# Mutating an antibody against the cpsA carrier domain

A glutamate sits at the very end of a helix in the carrier domain of cpsA, a non-canonical nonribosomal peptide synthetase from Aspergillus campestris, with only two glycines following it in the sequence used here. This series compared variants of an antibody Fv modelled against the surface around that residue. All structures and outcomes came from computation, with interface scores standing in for experiments.

Target sequence: QDASTTISRLRKIWHSVLPGCSRHIEDGDTFHALGGTSLQAAMLLIRMKREFSVELTAVMVYEQFTLAQMARYVDEGG

Starting design: VH: EVTLKESGPALVKPTQTLTLTCTFSGFDESEGFPGAGWIRQPPGKALEWLANILLISVQKYNPSLKNRLTISKDTSKNQVVLTMTNMDPVDTATYYCARVARRTFPVWGQGTMVTVSS VL: DIQMTQSPSSLSASVGDRVTITCLASEDIDKNLAWYQQKPGKAPKLLIYAASSLASGVPSRFSGSGSGTDYTLTISSLQPEDFATYYCQQHRRLPLTFGGGTKVEIK

Predicted starting complex, target first:
């Protein structure tokens, strides 16, 4: 499975956690820049751990990763 | 295509600190420095995972060795560095660096022999 | 930690033989199983990941199968260059762990 497949799955997950975001979520977007709240970041963290079995912190999810970087972190086995 | 080369063979004394460097080449810099790991193999024995360093310098360590290991990367030099403190003769092994993908190791360096003896 | 048990520890085979190597995980690893080939004095080479996905450049005579805790590597027709030690590795969760290896020797 390559990074492009993971990024497509993550884009859908980000959209599901950010119901107020109506625009396409781009590879270079961060969760914070899309208007994600700390609560929504915590929900994303839980979903990420469940879906991908990766180890993450809320800070990584909220402000350190772009969508593409998060996909790559999942593909590296974070 | 990604290639990796470990620093040359090392002879260290018990209690000394081992420092190993892995130099990466041939990767697409526009996608960022690749995730990397270190694995060791004592003579005639199985492989043992030591540490990975992933995107944005996220470090993962084998908990059995966590207090002795430090993994870091220097993206300006295309290098990953492993430091292991308090070396003991049981740590004598070939040490490999490798590129990480999906918690597997698709590309390995040639390995470097580390001997720990008085 | 997830313990990986390989069997057999060694085997003797002839060129052309079908070879099967088994790897058992101490818990369900959900097909997160890789196989490596290692020749003397060389680094391991990734053959298979995700239980059955062939790595780039690996000959089609190598195949992997299994699920849950039980996994196999099969070489359908052994070639002279296949005499080596084979290791499995679970990639389900940290710490990453390897099997003890299976040495395939010429008969």

Antibody residues carry the prefix H: or L: for the heavy or light chain, and target residues have no prefix. Numbering runs sequentially along each chain.

The glutamate is E76, and its helix also carries Q69, R72, Y73 and D75. In the starting model, the CDR-H1 backbone hydrogen-bonded to R72 and E76. CDR-H2 lay against the helix and reached M60, Q64 and F65, while H:R102 and H:R103 of CDR-H3 bonded to the target's backbone. Each mutant was made from, and compared with, the best design so far, called the baseline.

## 1. H:F33K

The first mutant put lysine in place of H:F33, a CDR-H1 residue whose backbone hydrogen-bonded to R72. The mutation was predicted to be harmless but no help, and the baseline stayed. The mutant could not be placed confidently on the target, though a bond made through the backbone plausibly had little need of the aromatic ring.

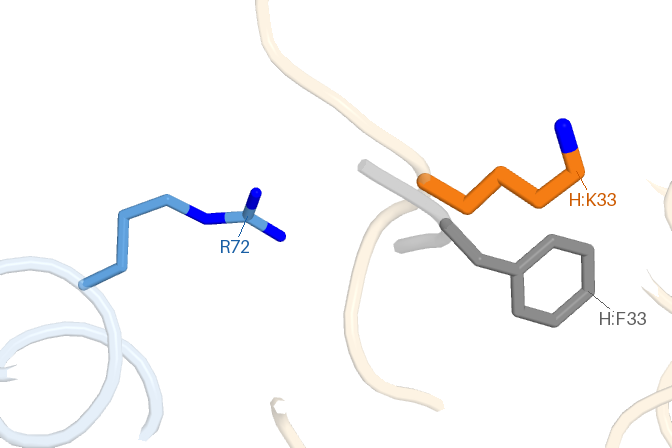
H:F33K near R72, with the old side chain in gray, the new one in orange and the target's residues in blue. Throughout, dashed lines are the polar contacts of just the one model drawn; the text counts only contacts that most of the models share.

## 2. L:R92E

In CDR-L3, L:R92 only grazed S53, and glutamate reversed its charge. By the score the two designs were about level, so arginine remained. No reliable model of the new contacts emerged. The tie suggested that this peripheral charge mattered little in the starting design.

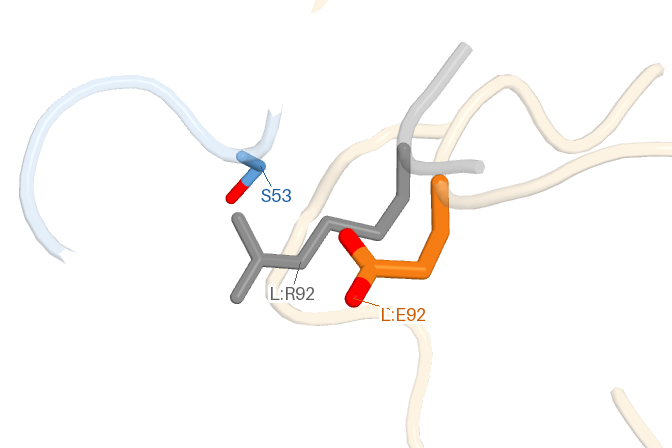
L:R92E beside the target's S53.

## 3. H:E29S and H:I56L

Two mutations came together here. H:E29 in CDR-H1 had no consistent contact with the target, while H:I56 in CDR-H2 rested against Q64 and F65. The pair was expected to leave affinity about the same, and neither was kept. Serine also found no steady partner, and leucine touched the same residues as isoleucine. Similar contacts fit the similar result, although the separate effects could not be read from this mutant.

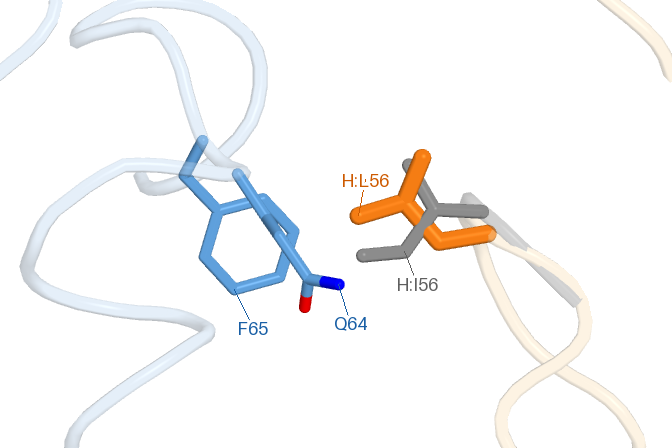
H:I56L with Q64 and F65 of the target.

## 4. H:K60N

H:K60 in CDR-H2 hydrogen-bonded to Y73 and lay against the terminal G78. Shortening it to a neutral asparagine was expected to reduce affinity, and lysine stayed. The mutant's placement was uncertain, but asparagine probably lacked the reach to serve these partners as a long, flexible lysine could.

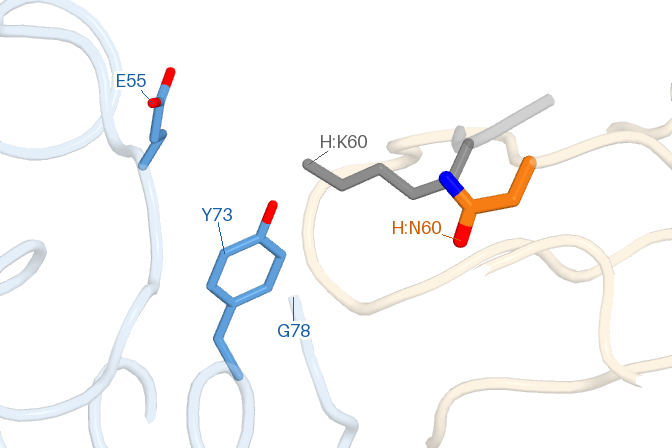
H:K60N among the target's E55, Y73 and G78.

## 5. H:G35A and H:L55I

Both H:G35 in CDR-H1 and H:L55 in CDR-H2 made backbone hydrogen bonds to E76, and the leucine also leaned on Q69 and R72. With alanine and isoleucine in their places, the mutant was far superior by the score and became the baseline.

H:A35 now packed against E76, in place of glycine's hydrogen bond. H:I55 kept leucine's contacts and added packing against Y73 and E76. Alanine restricts a backbone more than glycine does, and isoleucine branches closer to the backbone than leucine, so the loops may have become both steadier and snugger around the helix. Neither mutation was tested alone, so the credit belonged to the pair.

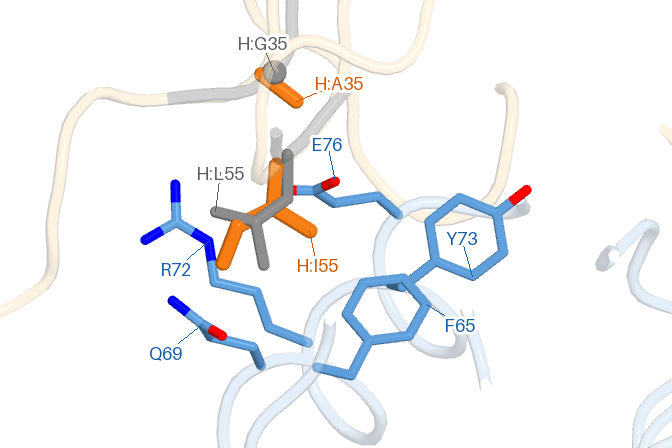
H:L55I and H:G35A with the target's F65, Q69, R72, Y73 and E76.

## 6. H:G32D

Aspartate replaced H:G32, which in this baseline only brushed R72. The predicted effect was neutral, and glycine was retained. H:D32 formed a salt bridge with R72, but the backbone of H:E31 lost its hydrogen bond to the same arginine. One interaction seemed to have been traded for another.

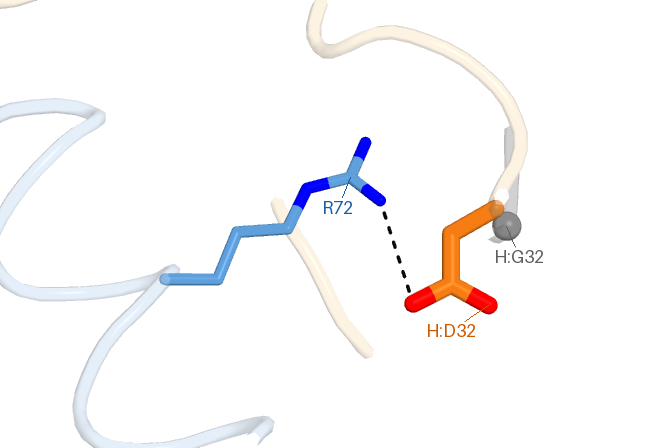
H:G32D next to the target's R72.

## 7. H:K60Y

This mutant set an aromatic ring where H:K60 met Y73 and G78. It was predicted to be very harmful and was dropped. The modelling gave no trustworthy arrangement of the complex. Tyrosine can form hydrogen bonds, but its rigid, uncharged ring was probably a poor substitute for a flexible chain with a positive tip.

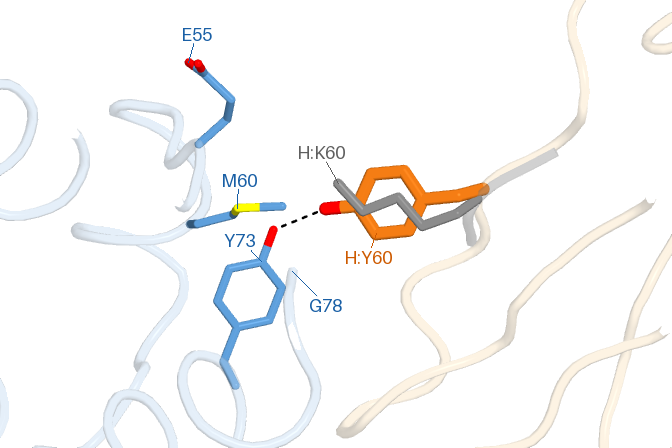
H:K60Y with E55, M60, Y73 and G78 of the target.

## 8. H:I56L

Leucine returned, this time alone, to replace an H:I56 that touched Q64, F65 and Q69. The mutation was expected to enhance affinity and joined the baseline. H:L56 kept F65 and Q69 and let go of Q64, so any gain presumably lay in the quality of the fit. The same swap had made no difference in mutant 3, which included H:E29S and lacked H:A35 and H:I55. Its value apparently depended on the residues around it.

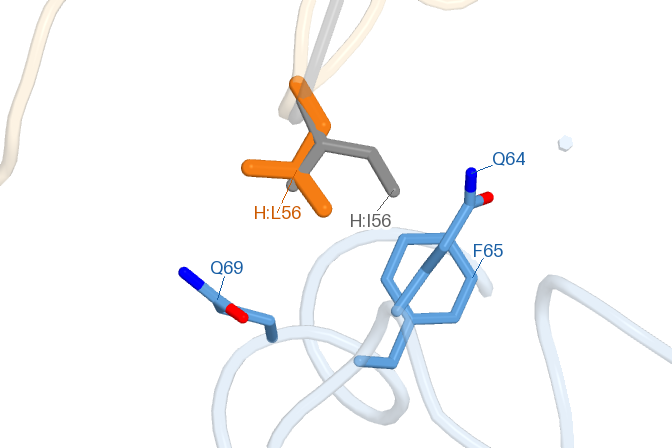
H:I56L against the target's Q64, F65 and Q69.

## 9. H:L54F

H:L54 in CDR-H2 sat against Y73 and E76. Enlarging it to phenylalanine gave a design that was neither superior nor inferior by the score, and leucine stayed. The ring kept both contacts and extended to G77 and G78, but H:K60 lost its hold on Y73 and G78. The extra packing probably came at the lysine's expense.

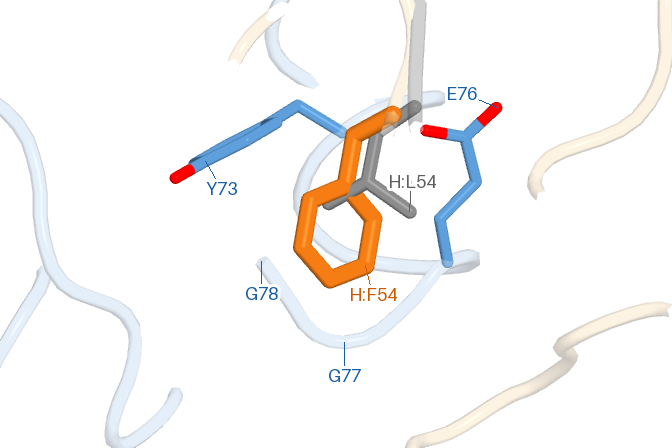
H:L54F beside the target's Y73, E76, G77 and G78.

## 10. H:A35E

Glutamate took the place of H:A35, whose small side chain rested on E76. A large reduction in affinity was expected, so alanine was kept. The new contacts could not be established. The likely trouble was a longer, negatively charged side chain in a tight spot beside the target's own glutamate.

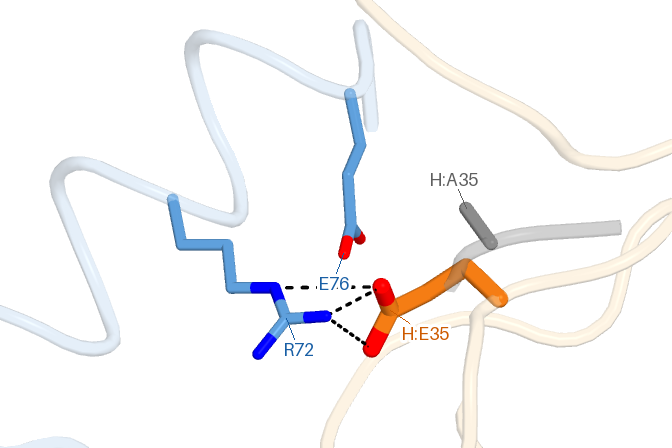
H:A35E near R72 and E76 of the target.

## 11. H:F33D

H:F33, still bonded to R72 through its backbone, became a small, acidic aspartate. Predicted affinity hardly moved, and the baseline was unchanged. H:D33 preserved the backbone bond and formed no salt bridge with R72, which suggested that the side chain here took little part in the interface.

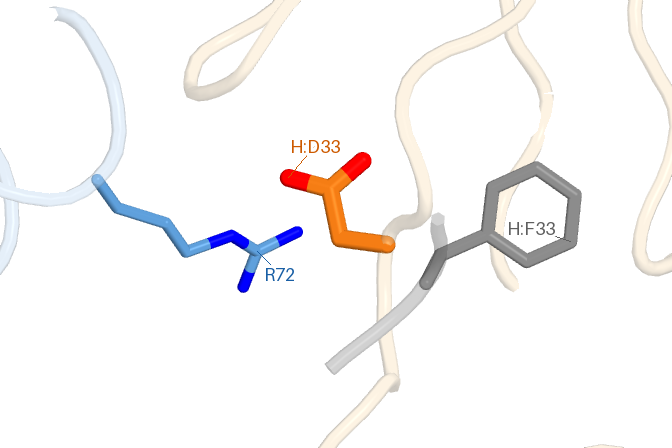
H:F33D and the target's R72.

## 12. H:I55P

Proline replaced H:I55, which lay across Q69, R72, Y73 and E76 and made a backbone hydrogen bond to E76. The mutant was far inferior by the score and was set aside. No dependable structure was obtained. Proline has no backbone NH to donate and constrains loop shape, so it may have removed the bond and disturbed the packing at once.

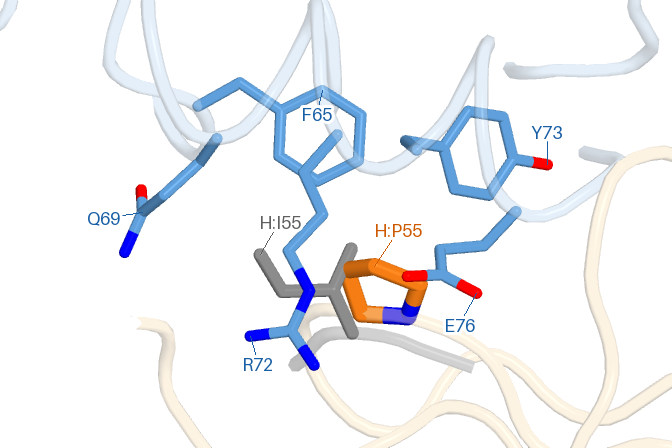
H:I55P with the target's F65, Q69, R72, Y73 and E76.

## 13. H:K60N

Asparagine was tried again on the newer baseline, where H:K60 still contacted Y73 and G78. This time it was predicted to be severely harmful, and lysine again remained. H:N60 made no lasting contact with the target, supporting the idea that this position needed lysine's reach, its charge or both.

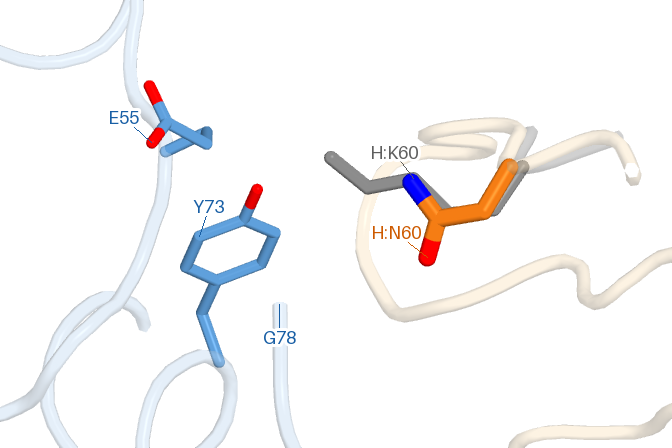
H:K60N shown with E55, Y73 and G78 of the target.

## 14. H:L56V

H:L56, nestled against F65 and Q69, was trimmed to valine. The mutation was expected to reduce affinity and was not carried forward. Valine touched the same residues, and H:V58 even gained contact with F65, so the contacts alone did not explain the loss. The shorter side chain may have filled the space less well.

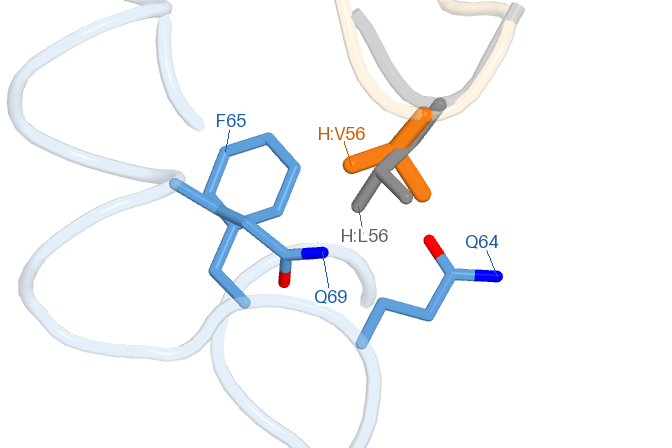
H:L56V facing the target's Q64, F65 and Q69.

## 15. H:F33L

Here the ring of H:F33, whose backbone bonded to R72, gave way to an aliphatic leucine. The swap was predicted to be harmless, with no gain to change the baseline. The backbone bond survived, although L:R92 lost a hydrogen bond to S53 elsewhere. With basic, acidic and hydrophobic replacements all tolerated, H:F33 appeared to contribute mainly through its backbone.

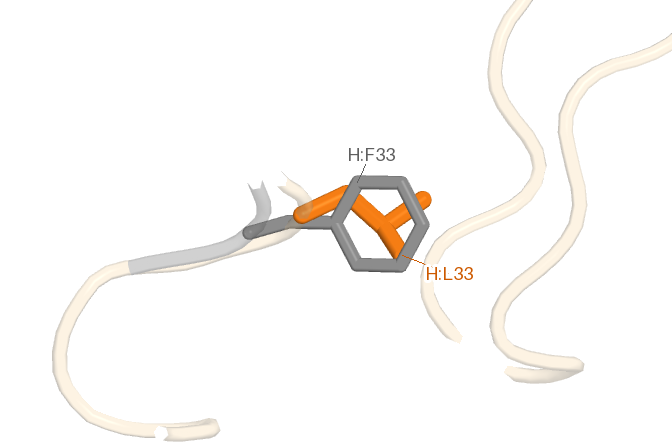
H:F33L, with no target residue close enough to be drawn.

## 16. L:L94Y

Tyrosine replaced L:L94, a CDR-L3 residue with no regular partner on the target. This was predicted to be helpful, and the mutant became the baseline. L:Y94 packed against E55 and hydrogen-bonded to the backbone of G77. Its longer side chain and hydroxyl tip probably bridged a gap to these polar loop groups that leucine could not.

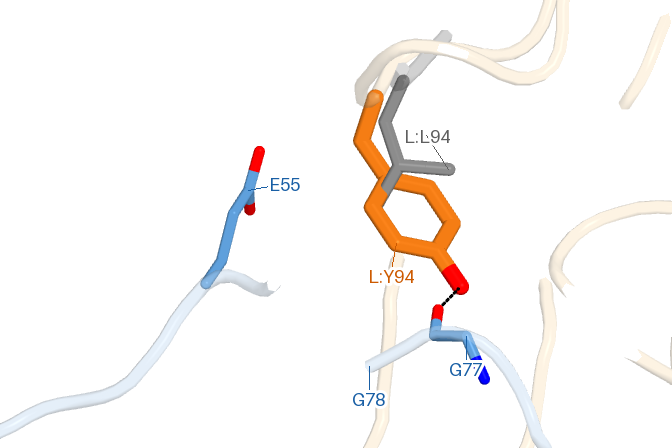
L:L94Y with the target's E55, G77 and G78.

## 17. H:L54Y

H:L54, in contact with Y73 and E76, was changed to tyrosine. By the score this mutant was inferior, and leucine was retained. Like phenylalanine, tyrosine added G77 and G78 while H:K60 lost Y73 and G78. The contacts did not show why only tyrosine fell behind. Its hydroxyl may have been awkward to accommodate, or the newly added L:Y94 may have left less room.

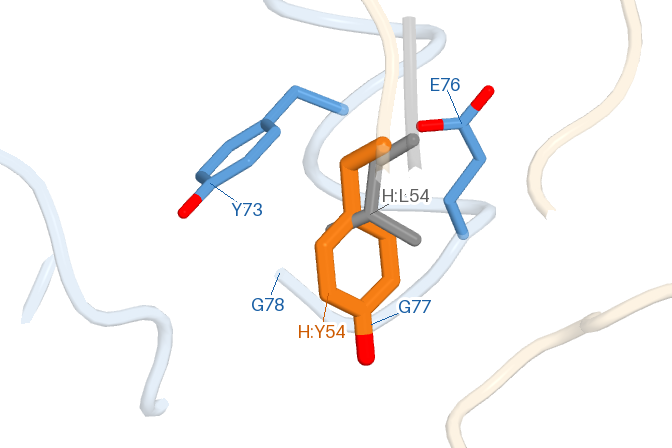
H:L54Y alongside Y73, E76, G77 and G78 of the target.

## 18. H:L56F

Phenylalanine brought a larger side chain to the spot where H:L56 met F65 and Q69. The mutation was predicted to be harmful and was discarded. The ring touched both residues and Q64 as well, so wider contact brought no benefit. Together with the valine and isoleucine results, this pointed to a preference for leucine's size and shape.

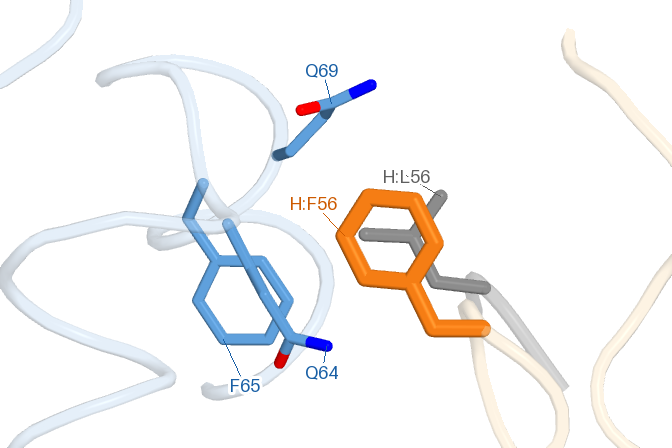
H:L56F against the target's Q64, F65 and Q69.

## The final design

The best design was mutant 16, which carried H:G35A, H:L55I, H:I56L and L:L94Y. It was far superior to the start by the score, and its interface was predicted with confidence.

Final design: VH: EVTLKESGPALVKPTQTLTLTCTFSGFDESEGFPAAGWIRQPPGKALEWLANILILSVQKYNPSLKNRLTISKDTSKNQVVLTMTNMDPVDTATYYCARVARRTFPVWGQGTMVTVSS VL: DIQMTQSPSSLSASVGDRVTITCLASEDIDKNLAWYQQKPGKAPKLLIYAASSLASGVPSRFSGSGSGTDYTLTISSLQPEDFATYYCQQHRRYPLTFGGGTKVEIK

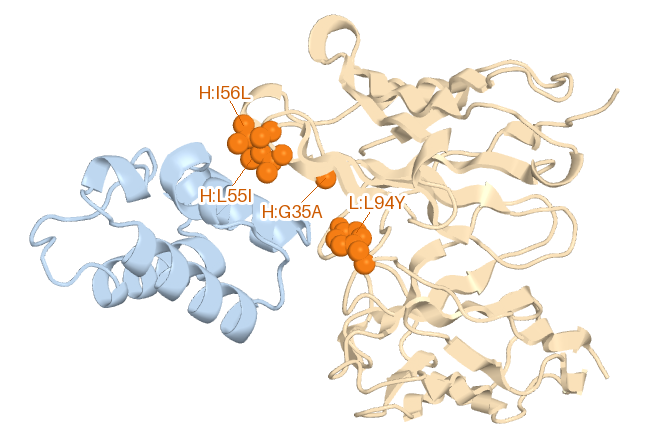
The whole final complex, with the target in pale blue, the binder in pale orange and the side chains that differ from the start as orange spheres.

## What this target wants from a binder

The predictions favored close aliphatic packing along the helix from Q69 to E76. That meant leucine at H:54, isoleucine at H:55 paired with a small alanine at H:35, and leucine at H:56 against F65 and Q69. H:V58, never varied, covered M60 and Y73.

Around the target's tail, they favored long side chains with polar tips. H:K60 bonded to Y73, touched G78 and, in the final model, formed a salt bridge with E55, while L:Y94 reached E55 and G77. H:R102 held T6, D75 and E76, and H:R103 held S53 and the stretch from E76 to G78, although neither arginine was tested by mutation.

There was more freedom at H:33, which like H:E31 engaged R72 through its backbone, and the single swaps at H:32 and L:92 were also tolerated. The predictions argued against glutamate at H:35, proline at H:55, valine or phenylalanine at H:56, and asparagine or tyrosine at H:60. Aromatic rings at H:54 were neutral at best, gaining contacts of their own while H:K60 lost its grip on Y73 and G78.